Mutational analysis of a nanobody designed against a putative ferredoxin

The target was a putative 2Fe-2S ferredoxin from Sphingomonadales.

Target sequence: MPKVTYRPVNGDAITVDAFPDMTLMEIALCNDIPGIVGLCGGICSCATCHVYIDDAWVARLPQPTGEERDMVDGLDNARPTSRLGCQVTVTDALDGLVVEVAEEA

Starting nanobody, with both chains numbered sequentially rather than by an antibody scheme: QVQLQESGGGLVQAGGSLRLSCAASGGTFRIYATGWFRQAPGKEREFVAASNRIVGRTYYADSVRGRFTISRDNAKNTVYLEMNSLKPEDTAVYYCAAFARDYSTGRYRYGELFWGQGTQVTVSS

Modelled complex:
């Protein structure tokens, strides 16, 4: 069972278990992670699941789609490591993934 | 505290079927997702299937896809695993696990993963 670590804007890092093939957003909602809301339900039409992927992990993730890139590029707080949590599926290959929860823009 | 109880395990011939149940009880709680795992002797516990109530998705391990079906009855706080076309390699103790918020203790800030006690499934050749 993969583990994911979320670093919220304020507070200590939170490491949680994930069922395989859940997205970062789904895992966060199932564990009440602060700062992840998921208003659009994961259809990539809002940024309430915005996270920053830890530098050690960025190269191991699939590239974002053009739709995700467009949404992220519109955010004032975007970084090169920005992803929408609803677009990142956590597999066993990503066991130990670390993300920082972005402040809502 | 939330408690999970599995039932429906037993002995079955290869090619047969069983339905497992996972009933949640114990105070005031909210279930976010429920999954099934299994552990054969000498092996690590492995994922079988899950149902995510928040987003309405179901998930299956490749080894059971097309043979097993997960479903739920929200009125009974119960999740089912319908197992068809059973094979000897499906022999294991089956555990349910749930991400839930337990409001009755007041000490949990976040959702937490809870585990059942397990039910034995034995598939004979």
């Amino acid at each position: 069972m993969p583990k994911v670590t979320y670093r919220p804007v304020n507070g200590d890092a939170i490491t949680v278990d994930a069922f395989p093939d859940m997205t970062l957003m789904e895992i966060a909602l199932c564990n009440d992670i602060p700062g992840i809301v998921g208003l659009c339900g994961g259809i990539c039409s809002c940024a309430t699941c915005h996270v920053y992927i830890d530098d050690a992990w960025v190269a191991r993730l699939p590239q974002p789609t053009g739709e995700e890139r467009d949404m992220v590029d519109g955010l004032d707080n975007a970084r090169p490591t920005s992803r929408l949590g609803c677009q990142v599926t956590v597999t066993d290959a990503l066991d130990g993934l670390v993300v920082e929860v972005a402040e809502e823009a | 505290q939330v408690q999970l109880q599995e039932s429906g395990g037993g002995l079955v011939q290869a090619g047969g079927s069983l339905r497992l149940s996972c009933a949640a009880s114990g105070g005031t709680f909210r279930i976010y997702a429920t999954g099934w795992f299994r552990q054969a002797p000498g092996k690590e516990r492995e994922f079988v299937a899950a149902s995510n109530r928040i987003v309405g998705r179901t998930y299956y391990a490749d080894s059971v896809r097309g043979r097993f079906t997960i479903s739920r009855d929200n009125a009974k706080n119960t999740v089912y695993l319908e197992m068809n076309s059973l094979k000897p390699e499906d022999t294991a103790v089956y555990y349910c696990a749930a991400f839930a918020r337990d409001y009755s203790t007041g000490r949990y800030r976040y959702g937490e993963l809870f585990w059942g006690q397990g039910t034995q499934v034995t598939v004979s050749s």

All structures and outcomes described here were computed, and none was confirmed by experiment.

Y32K, in the binder's CDR1, gave a higher predicted affinity than the starting design and became the incumbent. The tyrosine had rested against target C30 and hydrogen-bonded to target D32. Lysine kept the former contact and replaced the latter with a salt bridge. This charge pairing apparently outweighed losses elsewhere, including the salt bridge from binder R101 to the same aspartate.

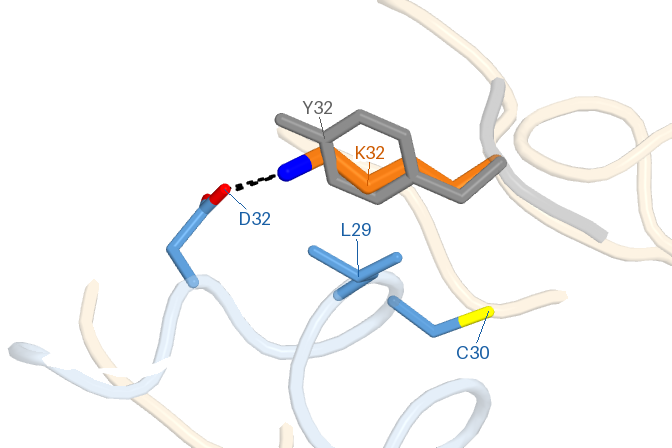
Y32K near target L29, C30 and D32, with the old side chain in gray, the new one in orange and target residues in blue. Here and below, any dashes link polar atoms that lie close in one sampled model; a bond that most other predictions lack is treated as absent in the text.

The variant carrying Y110H and L113V in CDR3 ranked lower than the incumbent. Histidine stayed against target I14 and D32 and gained a hydrogen bond to the target N31 backbone, but lost target P34. Valine only grazed target M1 and D17, whereas leucine had covered both along with target F19. Reduced nonpolar contact at either position could explain the result.

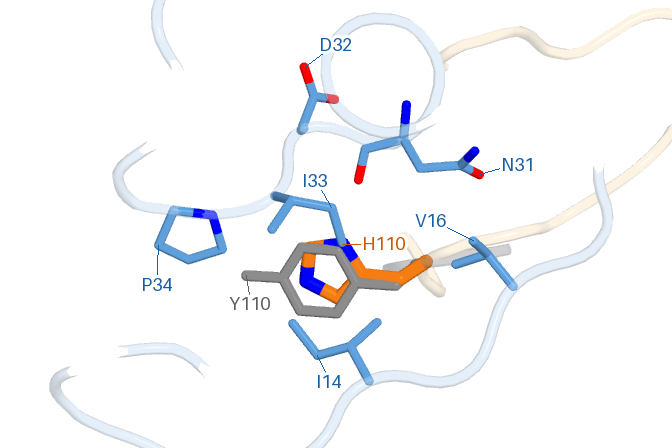
Y110H beside target I14, N31, D32 and P34.

With A50D and L113D, predicted affinity was far lower, and no reliable binding pose emerged. Binder A50, in CDR2, and L113 had both contacted target F19. Burying carboxylates beside an aromatic ring was probably costly, although the mutations were not tested separately.

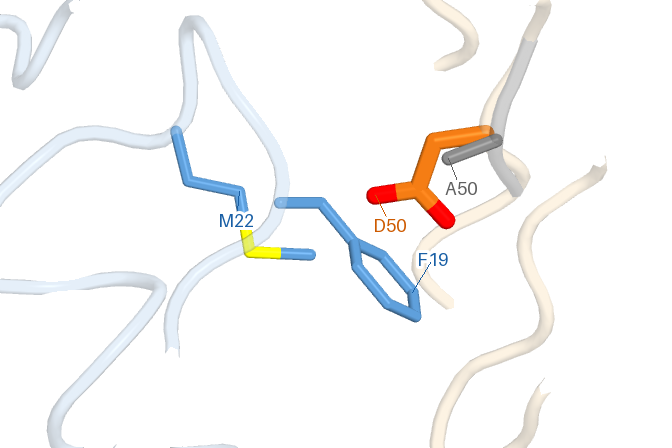
A50D overlaid on the earlier design's pose, with target F19 and M22.

The CDR2 pair I54F and R57L was computed to be strongly unfavorable. Phenylalanine kept the isoleucine's contact with target L29 and added target C30, but leucine scarcely reached target E26, with which the arginine had formed a salt bridge. Losing that charge pair was a plausible cause, even though binder N52 gained a hydrogen bond to the glutamate.

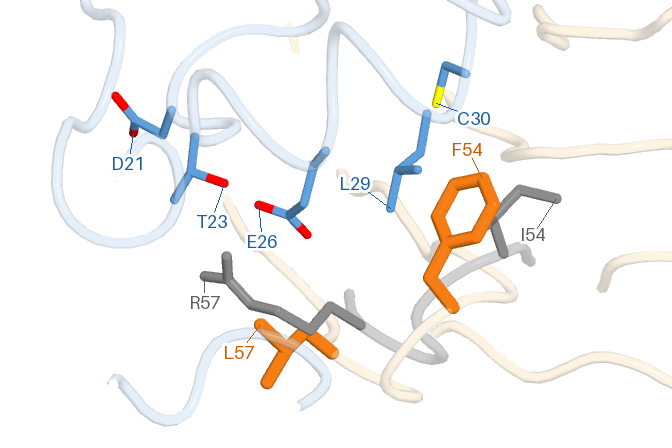
I54F and R57L with target E26, L29 and C30.

Combining Y59H in CDR2 with F99A in CDR3 produced a better predicted binder, and both mutations were carried forward. Like the tyrosine, histidine lay against target D21 and M22 and hydrogen-bonded to target E26, but it also bonded to the side chain and backbone of target D21. Alanine largely gave up the phenylalanine's contacts with target D17, F19 and N31. Meanwhile, binder A33 and F47 came into contact with target F19, and binder F37 with target P20. Removing the bulky ring may have let the target settle closer to the framework, but neither mutation could be credited alone.

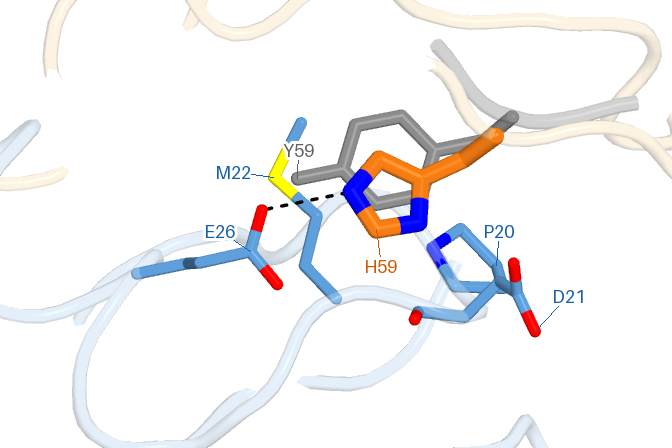
Y59H among target P20, D21, M22 and E26.

A98M together with R101L, both in CDR3, ranked far lower than the new incumbent. Position 98 remained at the fringe of target F19. In the incumbent, binder R101 again formed a salt bridge with target D32, which leucine could not supply. That loss may have contributed, as may the separation of binder F47 from target F19.

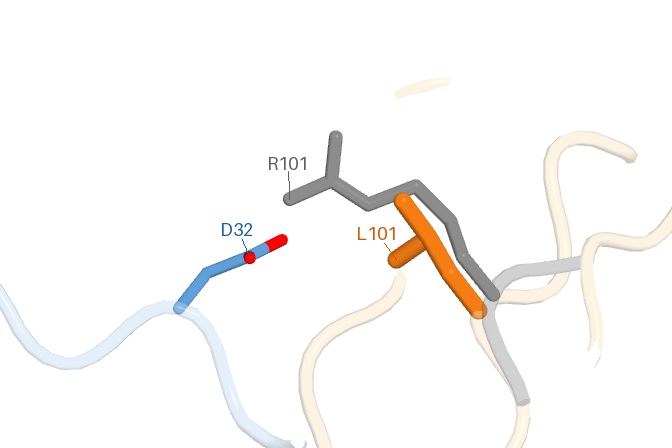
R101L and target D32.

Introducing G35R in CDR1 and G111M in CDR3 made a much poorer predicted binder, which could not be placed on the target with confidence. Binder G35 had been marginally in contact with target F19, while G111 had formed a main-chain hydrogen bond with the target D17 backbone. Either site may have lacked room for a long side chain.

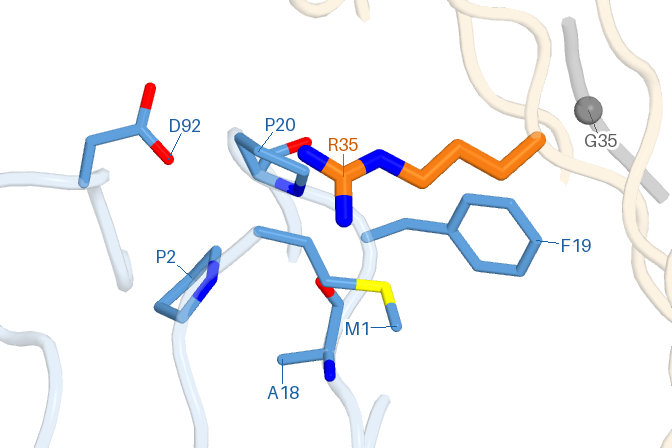
G35R superimposed on the earlier design's pose, near target M1, F19 and P20.

Predicted affinity was lower for V55Q in CDR2. Valine had leaned on target E26, whereas glutamine contacted target G41 instead. The compact, branched side chain seemed to suit this helical surface better than a longer, flexible, polar one.

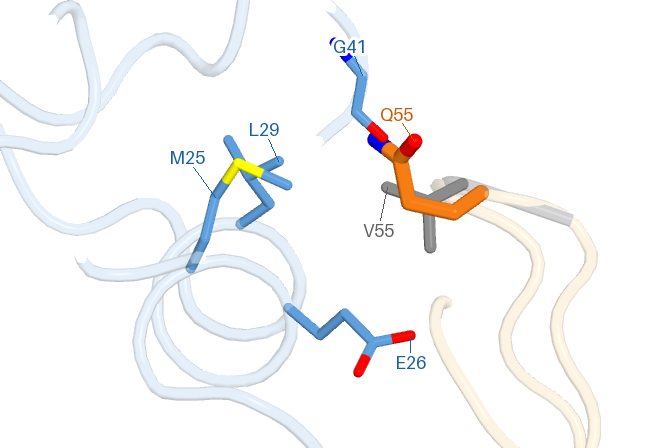
V55Q with target M25, E26, L29 and G41.

T34V in CDR1 and A97L in CDR3 were together computed to be highly unfavorable. Position 34 stayed peripheral to target F19, while leucine kept the alanine's contact with that ring and added target M1. However, binder F47 and L113 lost target F19, and binder G111 lost its backbone bond to target D17. The larger residue at 97 may have wedged the surfaces apart.

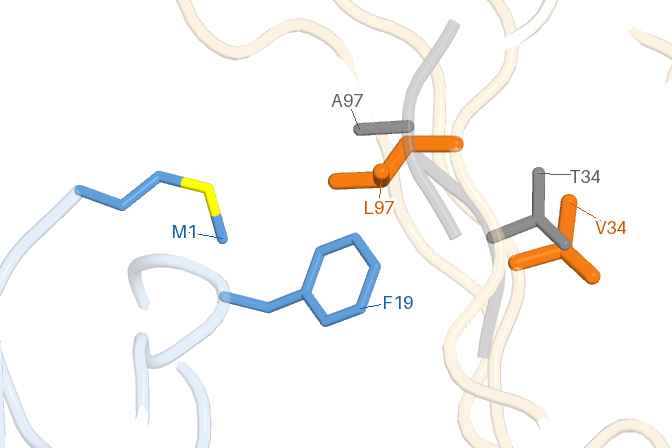
A97L and T34V near target M1 and F19.

On its own, G111V ranked far lower and left the binding pose uncertain. The glycine's hydrogen bond to target D17 required the two backbones to approach closely. A branched side chain probably obstructed that approach or disfavored the loop conformation it needed, an interpretation that also fitted the earlier variant containing G111M.

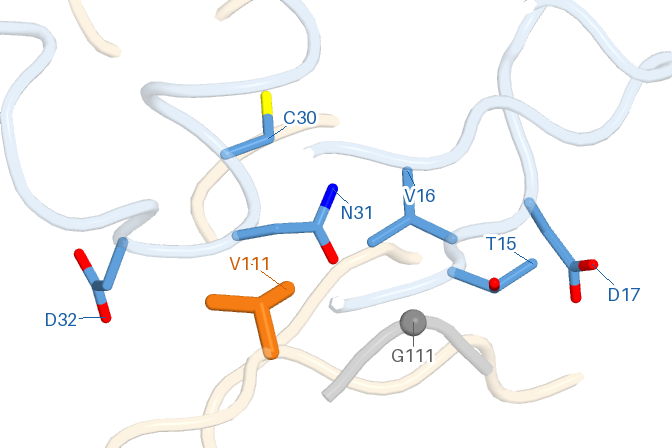
G111V placed on the earlier design's pose, with target V16, D17, N31 and D32.

The A50L variant was a far poorer predicted binder. Leucine retained target F19 and reached target M22, but binder H59 lost both its contact with that methionine and its bond to the target D21 backbone. Binder F47 also parted from target F19. The added bulk appeared to displace useful neighbors, despite new contacts from binder K32 and I54.

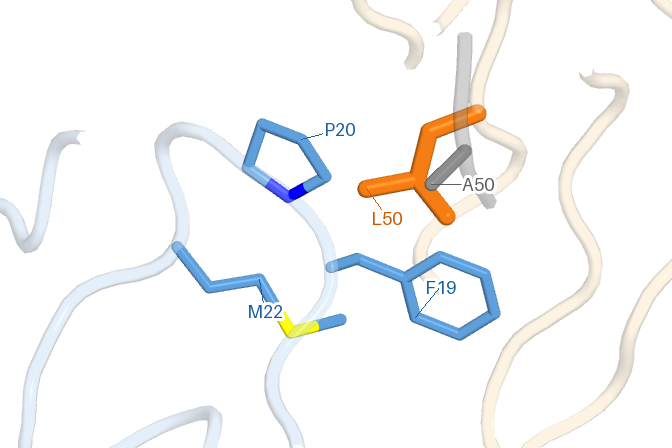
A50L beside target F19, P20 and M22.

For Y108G in CDR3, predicted affinity was much lower. Neither residue contacted the target consistently, yet binder F47 and A97 lost target F19, and the backbone bond between binder G111 and target D17 disappeared. The effect was presumably indirect, with tyrosine supporting a loop shape that flexible glycine did not maintain.

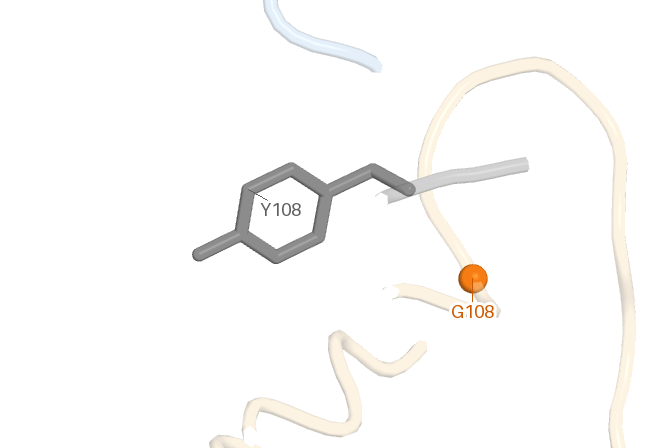
Y108G, with the old binder overlaid on the new pose and no target residue close enough to draw.

Pairing T34M with the reversion H59Y left the ranking essentially unchanged, and the incumbent was retained. Methionine, like threonine, only brushed target F19. Tyrosine gave up the hydrogen bonds to target D21 but still lay against target D21 and M22 and bonded to target E26. Unless T34M compensated, the histidine's extra bonds mattered little, which pointed tentatively to F99A as the source of the earlier gain.

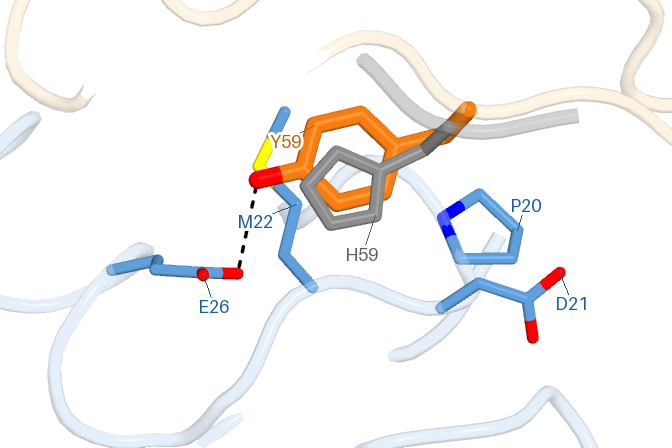
H59Y among target P20, D21, M22 and E26.

G35N was computed to be strongly unfavorable, and no dependable complex was obtained. Glycine had made only marginal contact with target F19, so its value may have lain in the space it left free. The variant containing G35R was consistent with this reading.

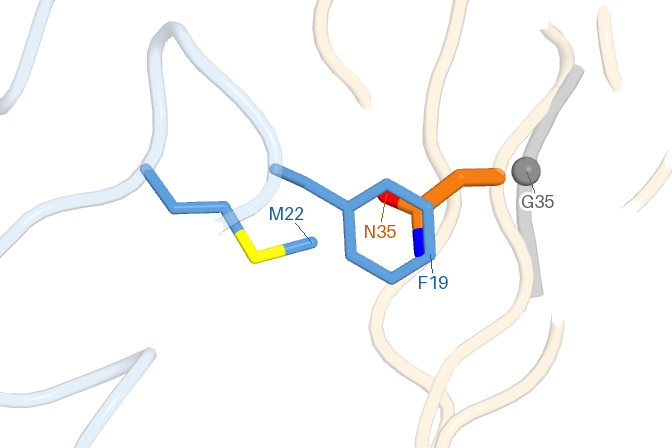
G35N overlaid on the earlier design's pose, next to target F19 and M22.

The H59W variant ranked far below the incumbent. Tryptophan contacted target F19 and M22 and bonded to the target P20 backbone, abandoning the histidine's hydrogen bonds to target D21 and E26. The pose shifted, and binder F47 lost target F19. The fused ring was probably too broad for a site where both histidine and tyrosine could engage the glutamate.

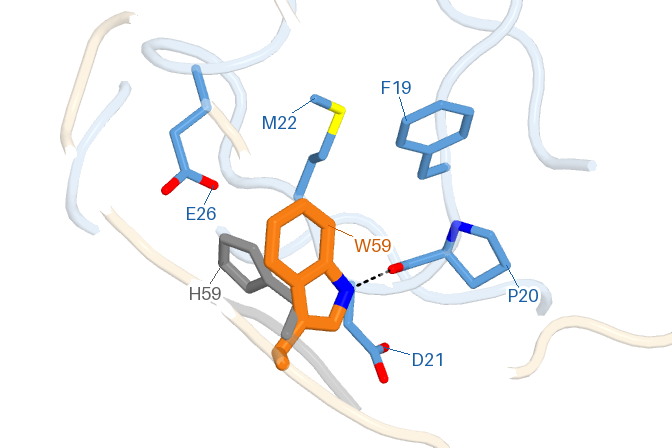
H59W with target F19, P20, D21, M22 and E26.

A97M and E112N, in CDR3, gave a much lower predicted affinity. Position 112 merely exchanged a glancing contact with target D17 for one with target N31. Methionine at 97 added target M1, as leucine had, and again binder F47 lost target F19 and binder G111 its bond to target D17. Binder H59 also lost a hydrogen bond to target D21. The recurring pattern suggested crowding at 97, although that position was never changed alone.

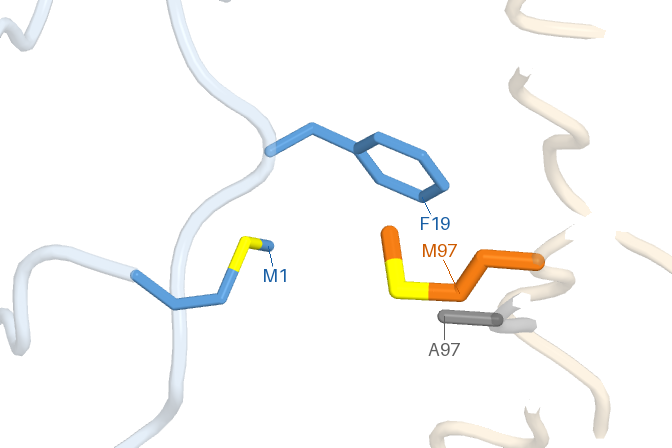
A97M against target M1 and F19.

A50G combined with L113A yielded a far poorer predicted binder with no well-defined pose. Both mutations removed nonpolar atoms from residues that had touched target F19, and the leucine had also covered target M1 and D17. Too little hydrophobic surface may have remained to hold this patch.

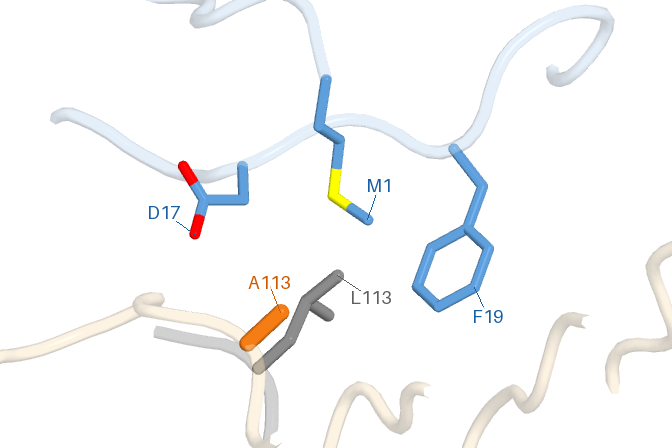
L113A near target M1, D17 and F19.

The CDR2 mutations R53L and G56D ranked higher, and this variant became the incumbent. Neither position made persistent contact with the target before or after, so direct interactions did not explain the gain. An effect on loop conformation was possible, but could not be assigned to either mutation.

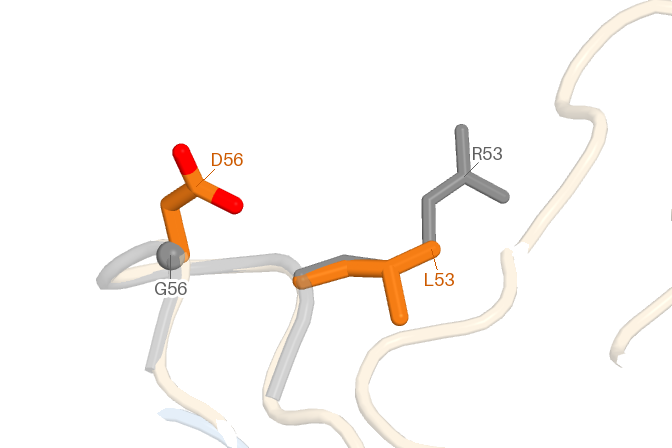
R53L and G56D, with no target residue near enough to show.

With T105S in CDR3, predicted affinity was about the same, and the mutation was not kept. Neither threonine nor serine engaged the target steadily, so removing a methyl group here presumably changed little.

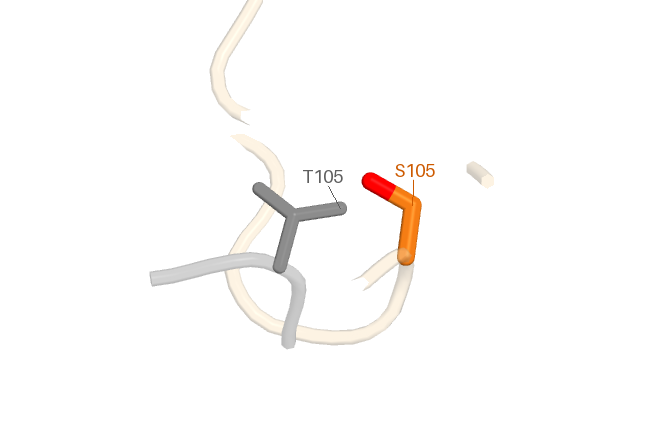
T105S, with no target residue within drawing range.

The best design overall carried Y32K, R53L, G56D, Y59H and F99A. It ranked far higher than the starting nanobody, and its interface was predicted with confidence.

Final sequence: QVQLQESGGGLVQAGGSLRLSCAASGGTFRIKATGWFRQAPGKEREFVAASNLIVDRTHYADSVRGRFTISRDNAKNTVYLEMNSLKPEDTAVYYCAAAARDYSTGRYRYGELFWGQGTQVTVSS

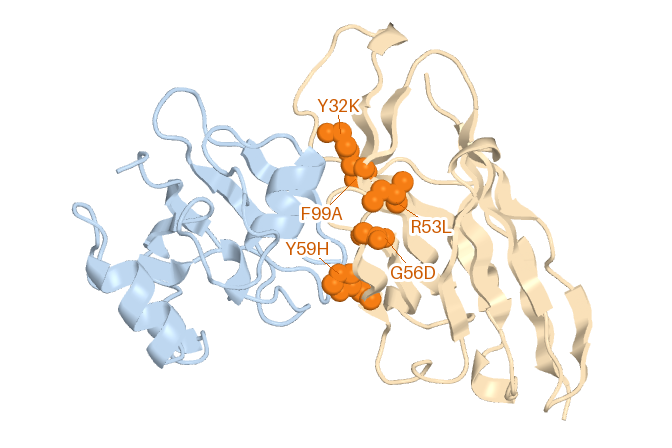
The final complex, with the target in pale blue, the binder in pale orange and side chains that differ from the start as orange spheres.

Taken together, the predictions favored a closely fitted nonpolar pocket for target F19, lined by binder A33, F37, F47, A50, A97 and L113, with binder W115 covering target M1. They favored alanine at binder positions 50 and 97, leucine at 113 and glycine at 35, and were compatible with trimming 99 to alanine. In CDR3, they also favored G111, which paired with the target D17 backbone, and Y108, which seemed to act indirectly.

Around the pocket, the predictions favored polar partners for the target's acidic residues: binder K32 and R101 for target D32, and histidine or tyrosine at binder position 59 for target D21 and E26. Binder N52 also bonded to that glutamate, while binder I54 and V55 lay along the target helix. Binder R57, which finally bonded to the target G41 backbone, appeared worth retaining, as did the L53 and D56 pair. Variants that crowded the pocket, placed charge in it, stripped its lining, replaced binder G35 or G111, or exchanged a salt-bridging arginine for leucine were all much poorer predicted binders, even when a new side chain gained contacts of its own.